Student: What is the target, and where does the binder sit?

Tutor: It is a WXG100 family type VII secretion target from Streptosporangiales. The site is a long, mostly helical surface of nonpolar side chains interspersed with charged ones. No binder here has been made or tested; structures and outcomes alike are predictions.

Student: The target sequence is: MSFPDPGQLLRQAADKELLATSLTRYVKAMEEVFVGALANPQTVEAFWKGPAARRFNTQAAQLGREIELLRETCAATADRLRKQAELLRKEAAQLPS

The starting minibinder is: MSERFKKVLKKLGYSPEEVTPPKGGIPPIPFYALFGLYEKFKKIKKFIKNIDEKDPKEYIKELKEYEKEYKEKIKEIEELKKKA

Co-folded model of the target and the binder:
């Protein structure tokens, strides 16, 4: 198997950076739905009182904390993908072609 | 209320009677959003766990589809708020 050409490595690097960006956008979109629908207590209080409404608010708060943890994990994963892309670009620059 | 929505309510520990407004209207908007977020949240955790195992282009395609679904959900929620 011969050397991968530099263009292939550069395309792989671009794909990893696009994946990092797409992951960040996905989590942002998910947070926007959460804030717009689940974290607004005025919407819930307009329709509900009682044990079911309290359980819903507890579940929404738990989901909110889990979304925050996911955002942190996605940020770390995106950083790792971008570092992988940098290495691929360095590899491409070192190939004879 | 759809059967799919009733199944999600049961998984979350609710009966349909607990979440139906007293006047028998549409279930509260937050349950529609919770249903969508819960299912997608589980999928993205799995994606991150295995993110190095597939071609990035396959994951990018899936993430774009999920983002599109969330944007459509946001539009649905905004329309329901105008009618409420």
């Amino acid at each position: 198997m011969s050397f991968p050409d530099p263009g292939q490595l550069l395309r792989q690097a671009a794909d990893k950076e696009l994946l990092a960006t797409s992951l960040t956008r996905y989590v942002k979109a998910m947070e926007e739905v959460f804030v717009g629908a689940l974290a607004n207590p005025q919407t819930v209080e307009a329709f509900w009182k009682g044990p079911a409404a309290r359980r819903f608010n507890t579940q929404a708060a738990q989901l909110g904390r889990e979304i925050e943890l996911l955002r942190e994990t996605c940020a770390a994963t995106a950083d790792r993908l971008r570092k992988q892309a940098e290495l691929l670009r360095k590899e491409a620059a070192q190939l004879p072609s | 209320m759809s059967e799919r929505f009733k199944k999600v309510l049961k998984k979350l520990g609710y009966s349909p009677e607990e979440v139906t407004p007293p006047k028998g209207g549409i279930p509260p908007i937050p349950f529609y959003a919770l249903f969508g977020l819960y299912e997608k949240f589980k999928k993205i955790k799995k994606f991150i766990k295995n993110i190095d195992e597939k071609d990035p282009k396959e994951y990018i395609k899936e993430l774009k589809e999920y983002e599109k679904e969330y944007k459509e959900k946001i539009k649905e929620i905004e329309e329901l708020k105008k009618k409420a």

That is our first reference. Could the change K45L give it a tighter hold?

Tutor: No, the predicted hold stays similar. In binder helix 2, leucine rests against target L70, which lysine only grazes, but binder F41 loses target I67. We keep lysine.

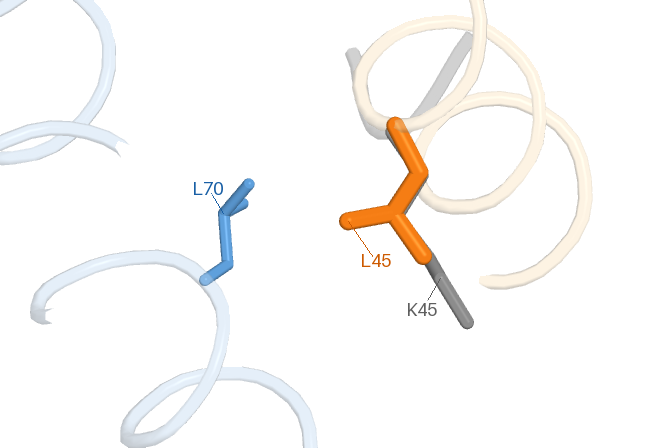
K45L beside target L70, with the old side chain gray, the new one orange and target residues blue. Only one of the repeated predictions is pictured each time, with dashes for its possible hydrogen bonds; the description keeps to bonds found in a majority of the models.

Student: Would L34P make a stronger or weaker candidate?

Tutor: Neither; it is predicted to be equivalent, so leucine stays. Proline in helix 2 gives up target L38 and F56, and binder F31 loses target W48 and F56. The contacts don't explain why this is tolerated.

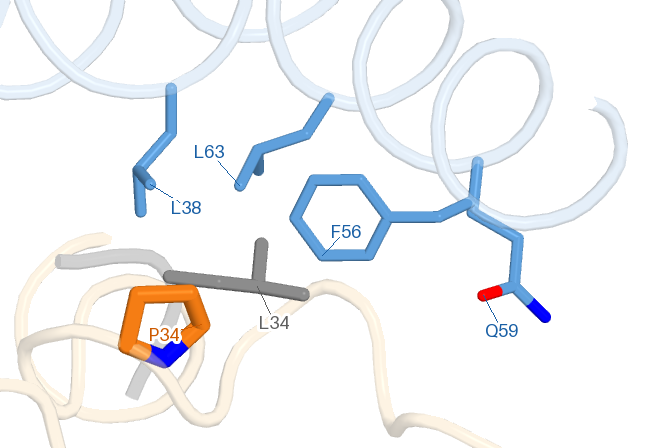
L34P with target L38, F56, Q59 and L63.

Student: Is A33Y likely to make the binder stickier?

Tutor: Yes, it is predicted to be stickier, and becomes the reference. This helix 2 position trades target L38 for A37, while binder Y38, I48 and I77 gain target L63, T77 and G36, respectively. The benefit may come from better seating overall.

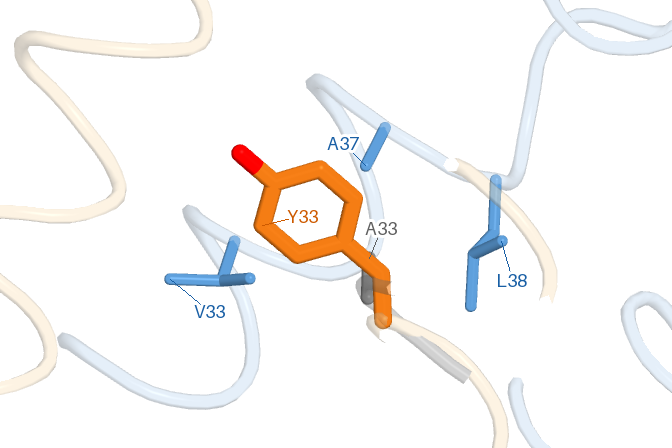
A33Y with target V33, A37 and L38.

Student: Are F41K, F47L and P56A together an improvement?

Tutor: No, a large predicted step backward, with no reliable placement on the target. In the reference, binder F41 lies against target M30, L63 and L70, among others, binder P56 meets target D15 and L19, and binder F47 has no lasting contact. Charge in a greasy patch may hurt, but no change is isolated.

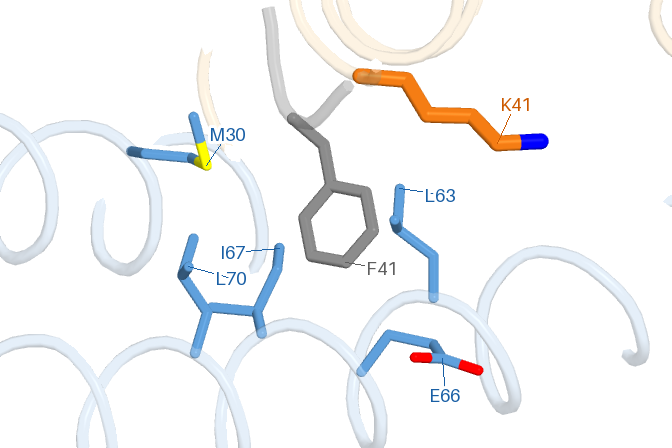
F41K laid onto the reference pose, with target M30, L63, E66, I67 and L70.

Student: Are Y14R, I29V and I60M tolerated without loss of affinity?

Tutor: No, predicted affinity falls sharply. Binder loop residue Y14 touches target R55 and hydrogen-bonds to target Q59 and the F56 backbone; arginine keeps none of this. Binder position 29 makes no consistent contact either way, and M60 retains target L18 and L19, so Y14R is the likeliest cause.

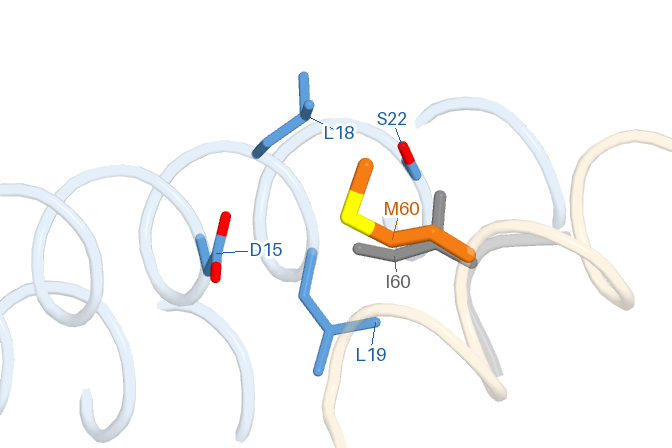
I60M with target D15, L18, L19 and S22.

Student: Do F31Y, L34G and I60T strengthen the hold?

Tutor: No, modelled binding weakens, and the pose shifts. Binder positions 31 and 34 both lose target F56, glycine also loses target L38, and threonine keeps target L18 but not L19. Thinner nonpolar packing may be responsible, though the blame can't be divided.

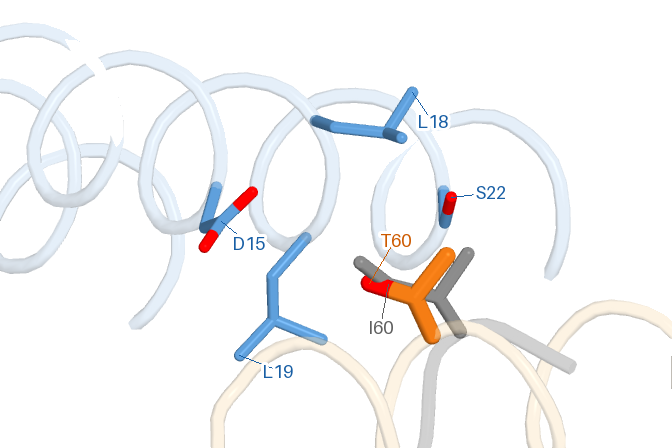
I60T with target D15, L18, L19 and S22.

Student: Could L63W tighten the hold?

Tutor: No, the predicted hold is far looser. This helix 3 leucine nestles against target S22, L23 and Y26. Tryptophan yields no dependable pose, perhaps because it is too bulky to lie so close to the target helix.

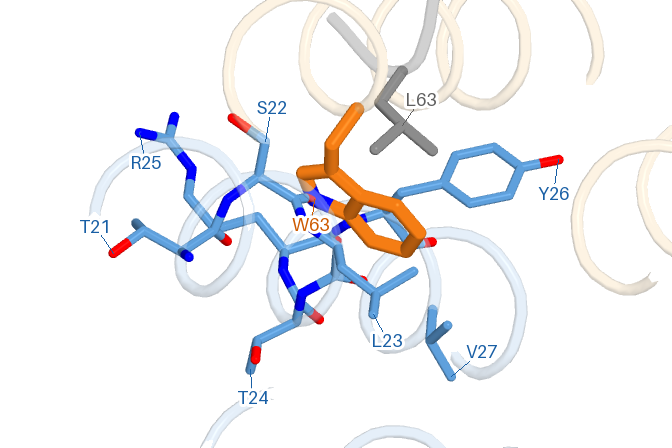
L63W laid onto the reference pose, with target residues including S22, L23 and Y26.

Student: Would I48A be a stronger or weaker candidate?

Tutor: Much weaker, the prediction suggests. The helix 2 isoleucine reaches target L23, C74 and T77. Alanine is probably too short to fill that space, and no convincing bound arrangement emerges.

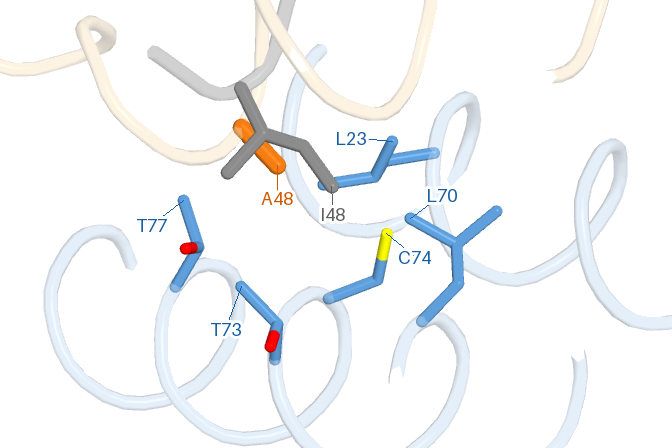
I48A with target L23, L70, T73, C74 and T77.

Student: Is P56E likely to make the binder stickier?

Tutor: No, it is expected to be far less sticky. In helix 3, glutamate keeps target L19 and forms a salt bridge with target K16. However, proline's contact with target D15 goes, as does binder K57's bridge to it. An acid beside that aspartate may be unwelcome.

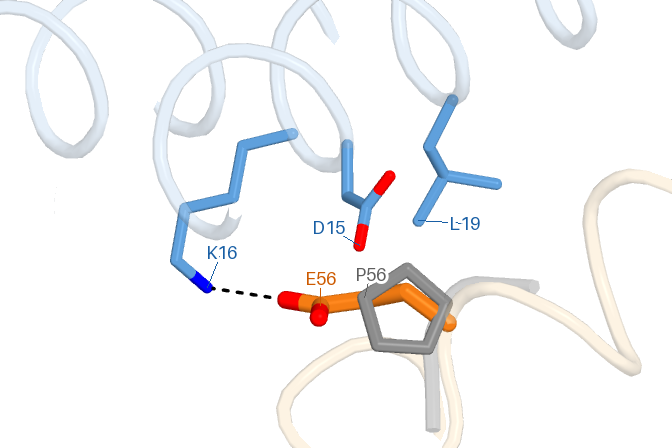
P56E with target D15, K16 and L19.

Student: Is P30F an improvement over the reference, which still carries only A33Y?

Tutor: Yes, a predicted improvement, and it carries forward. In helix 2, proline touches target F47 and F56, whereas phenylalanine touches target T43 and F47. Binder P27 also gains target F47, so better coverage of that aromatic ring may help.

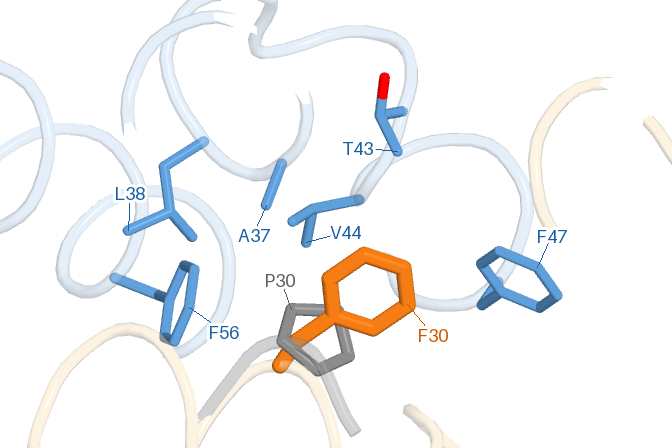
P30F with target residues including T43, F47 and F56.

Student: Is D52E tolerated without loss of affinity?

Tutor: Yes, computed affinity is about unchanged, so aspartate stays. Either acid in this binder loop pairs with target R80. Glutamate adds a hydrogen bond to target Q84, possibly offset by binder I44 and I48 losing target L23.

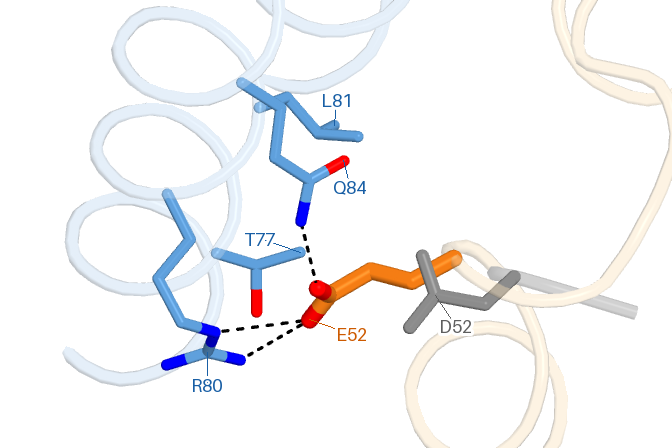
D52E with target T77, R80, L81 and Q84.

Student: Does Y14T strengthen binding?

Tutor: No, predicted binding gets much weaker. Tyrosine spans target W48, A52, R55, F56 and Q59, while threonine merely brushes A52 and R55 and loses the hydrogen bonds. Together with the arginine variant, this suggests the site needs tyrosine's ring and polar tip.

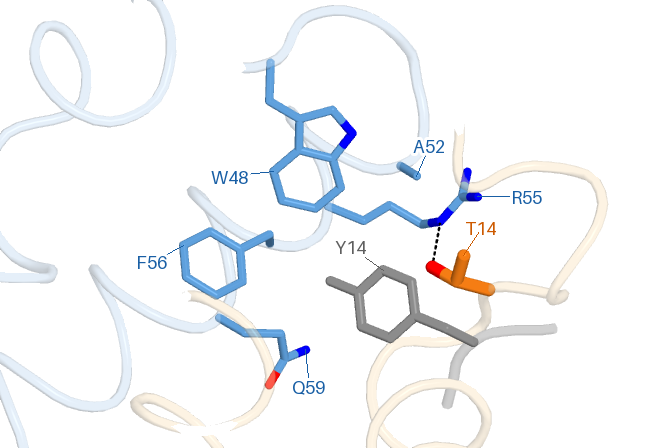
Y14T with target W48, A52, R55, F56 and Q59.

Student: Could E18F give a tighter hold?

Tutor: No, a far looser one is predicted. In the same loop, phenylalanine keeps target A52 and adds W48, but sacrifices the salt bridge to target R55. Binder L12 and Y14 also lose contacts with target Q59. The added ring apparently cannot replace that network.

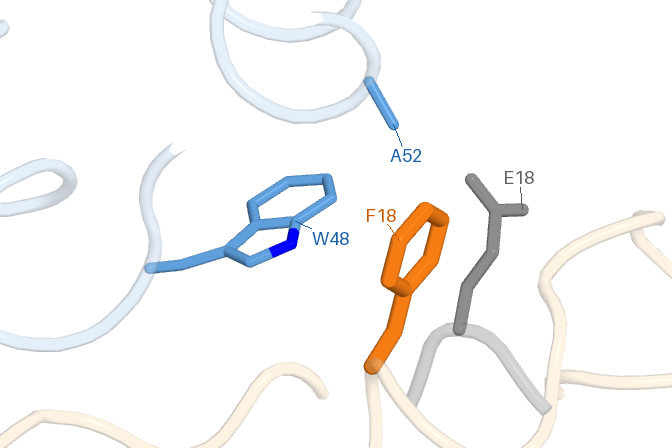
E18F with target W48 and A52, the old binder laid onto the new pose.

Student: Would I26P, K40F and Y70L make a stronger or weaker candidate?

Tutor: Neither; predicted binding is equivalent, and the reference stands. The loop proline keeps target W48 but loses V44. Phenylalanine, like lysine, only skims target Y26 and M30. In helix 3, leucine keeps target Y26 and A29 but drops M30 and V33. Why those losses cost so little is unclear.

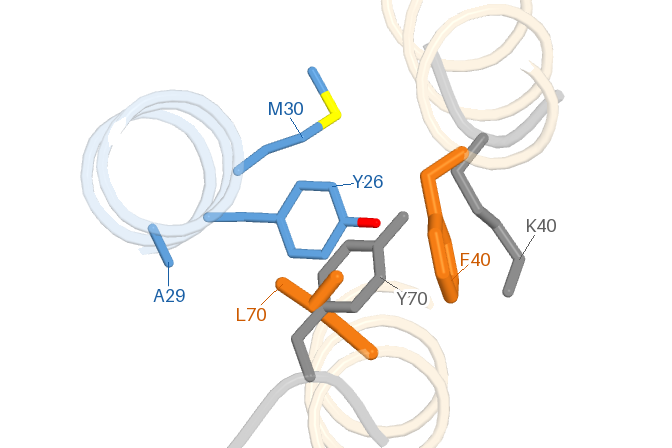
Y70L and K40F with target Y26, A29 and M30, the old binder laid onto the new pose.

Student: Are I26M, K40R and F41A likely to make the binder stickier?

Tutor: Yes, stickier by prediction, and all three carry forward. Flexible methionine keeps target V44 and W48 and adds F47 and F56. Arginine settles against target Y26 and M30, and binder Y38 gains hydrogen bonds to the target backbone at Q59 and L63. Alanine surrenders phenylalanine's packing against target L63, E66, I67 and L70, so that ring is dispensable in this setting. No single change can take the credit.

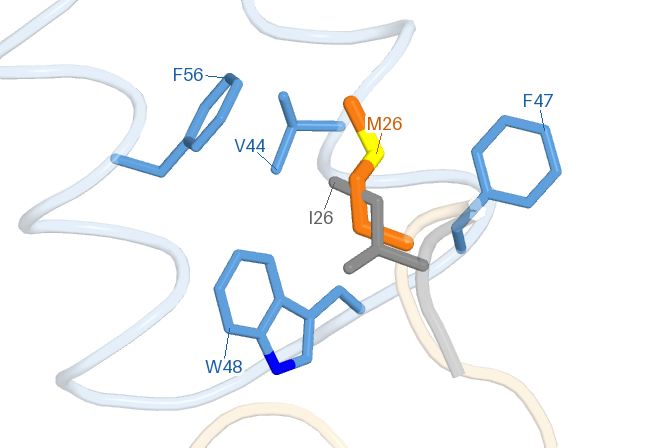
I26M with target V44, F47, W48 and F56.

Student: Is P22G an improvement over this reference?

Tutor: No, it is predicted to be on par, so proline stays. Neither loop residue engages the target consistently, which may explain the indifference.

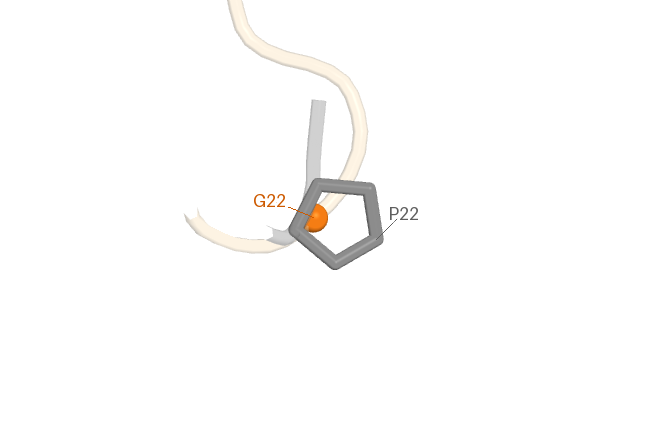
P22G, with no target residue near enough to draw.

Student: Is P28E tolerated without loss of affinity?

Tutor: Yes, with modelled affinity about the same, so it isn't adopted. This helix 2 position has no lasting target contact before or after, although binder E67 picks up target Y26.

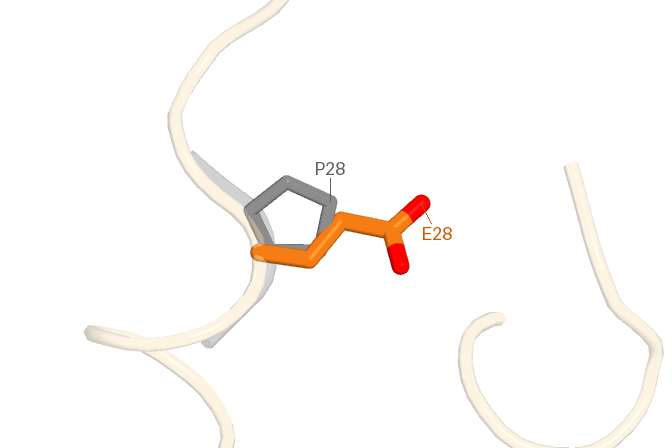
P28E, with no target residue within drawing range.

Student: Which design is best overall?

Tutor: The one carrying I26M, P30F, A33Y, K40R and F41A. It is predicted to bind far better than the start, with a confidently modelled interface.

Its sequence is: MSERFKKVLKKLGYSPEEVTPPKGGMPPIFFYYLFGLYERAKKIKKFIKNIDEKDPKEYIKELKEYEKEYKEKIKEIEELKKKA

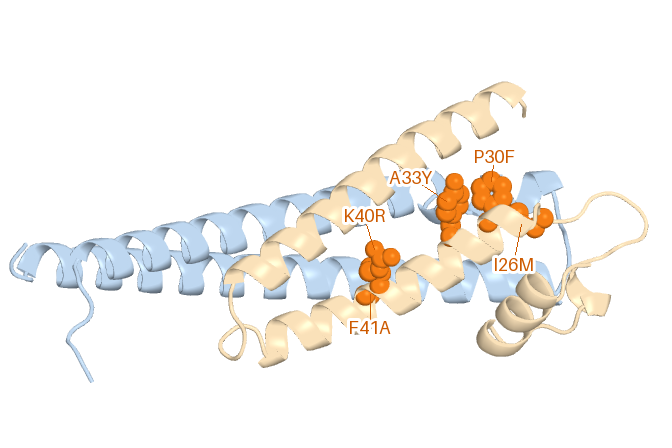
The final complex, with the target pale blue, the binder pale orange and side chains that differ from the start as orange spheres.

Student: So what does this target want from a binder?

Tutor: The predictions favor tyrosine at binder position 14, against target F56 and Q59, and glutamate at 18, paired with target R55. They favor fitted nonpolar side chains along the target helices: binder I48 by target C74, binder P56 by target L19, and binder L63 by target Y26. Either acid suits binder position 52, opposite target R80.

They also favor aromatic rings at binder positions 30 and 33, and binder M26, R40 and A41 as a set, with methionine reaching the target's aromatic cluster of F47, W48 and F56.

On the binder, they argue against replacing Y14 with threonine or arginine, trading E18's charge for a ring, shrinking I48, enlarging L63 to tryptophan, or putting an acid at 56. A new contact is worth judging against the ones it displaces.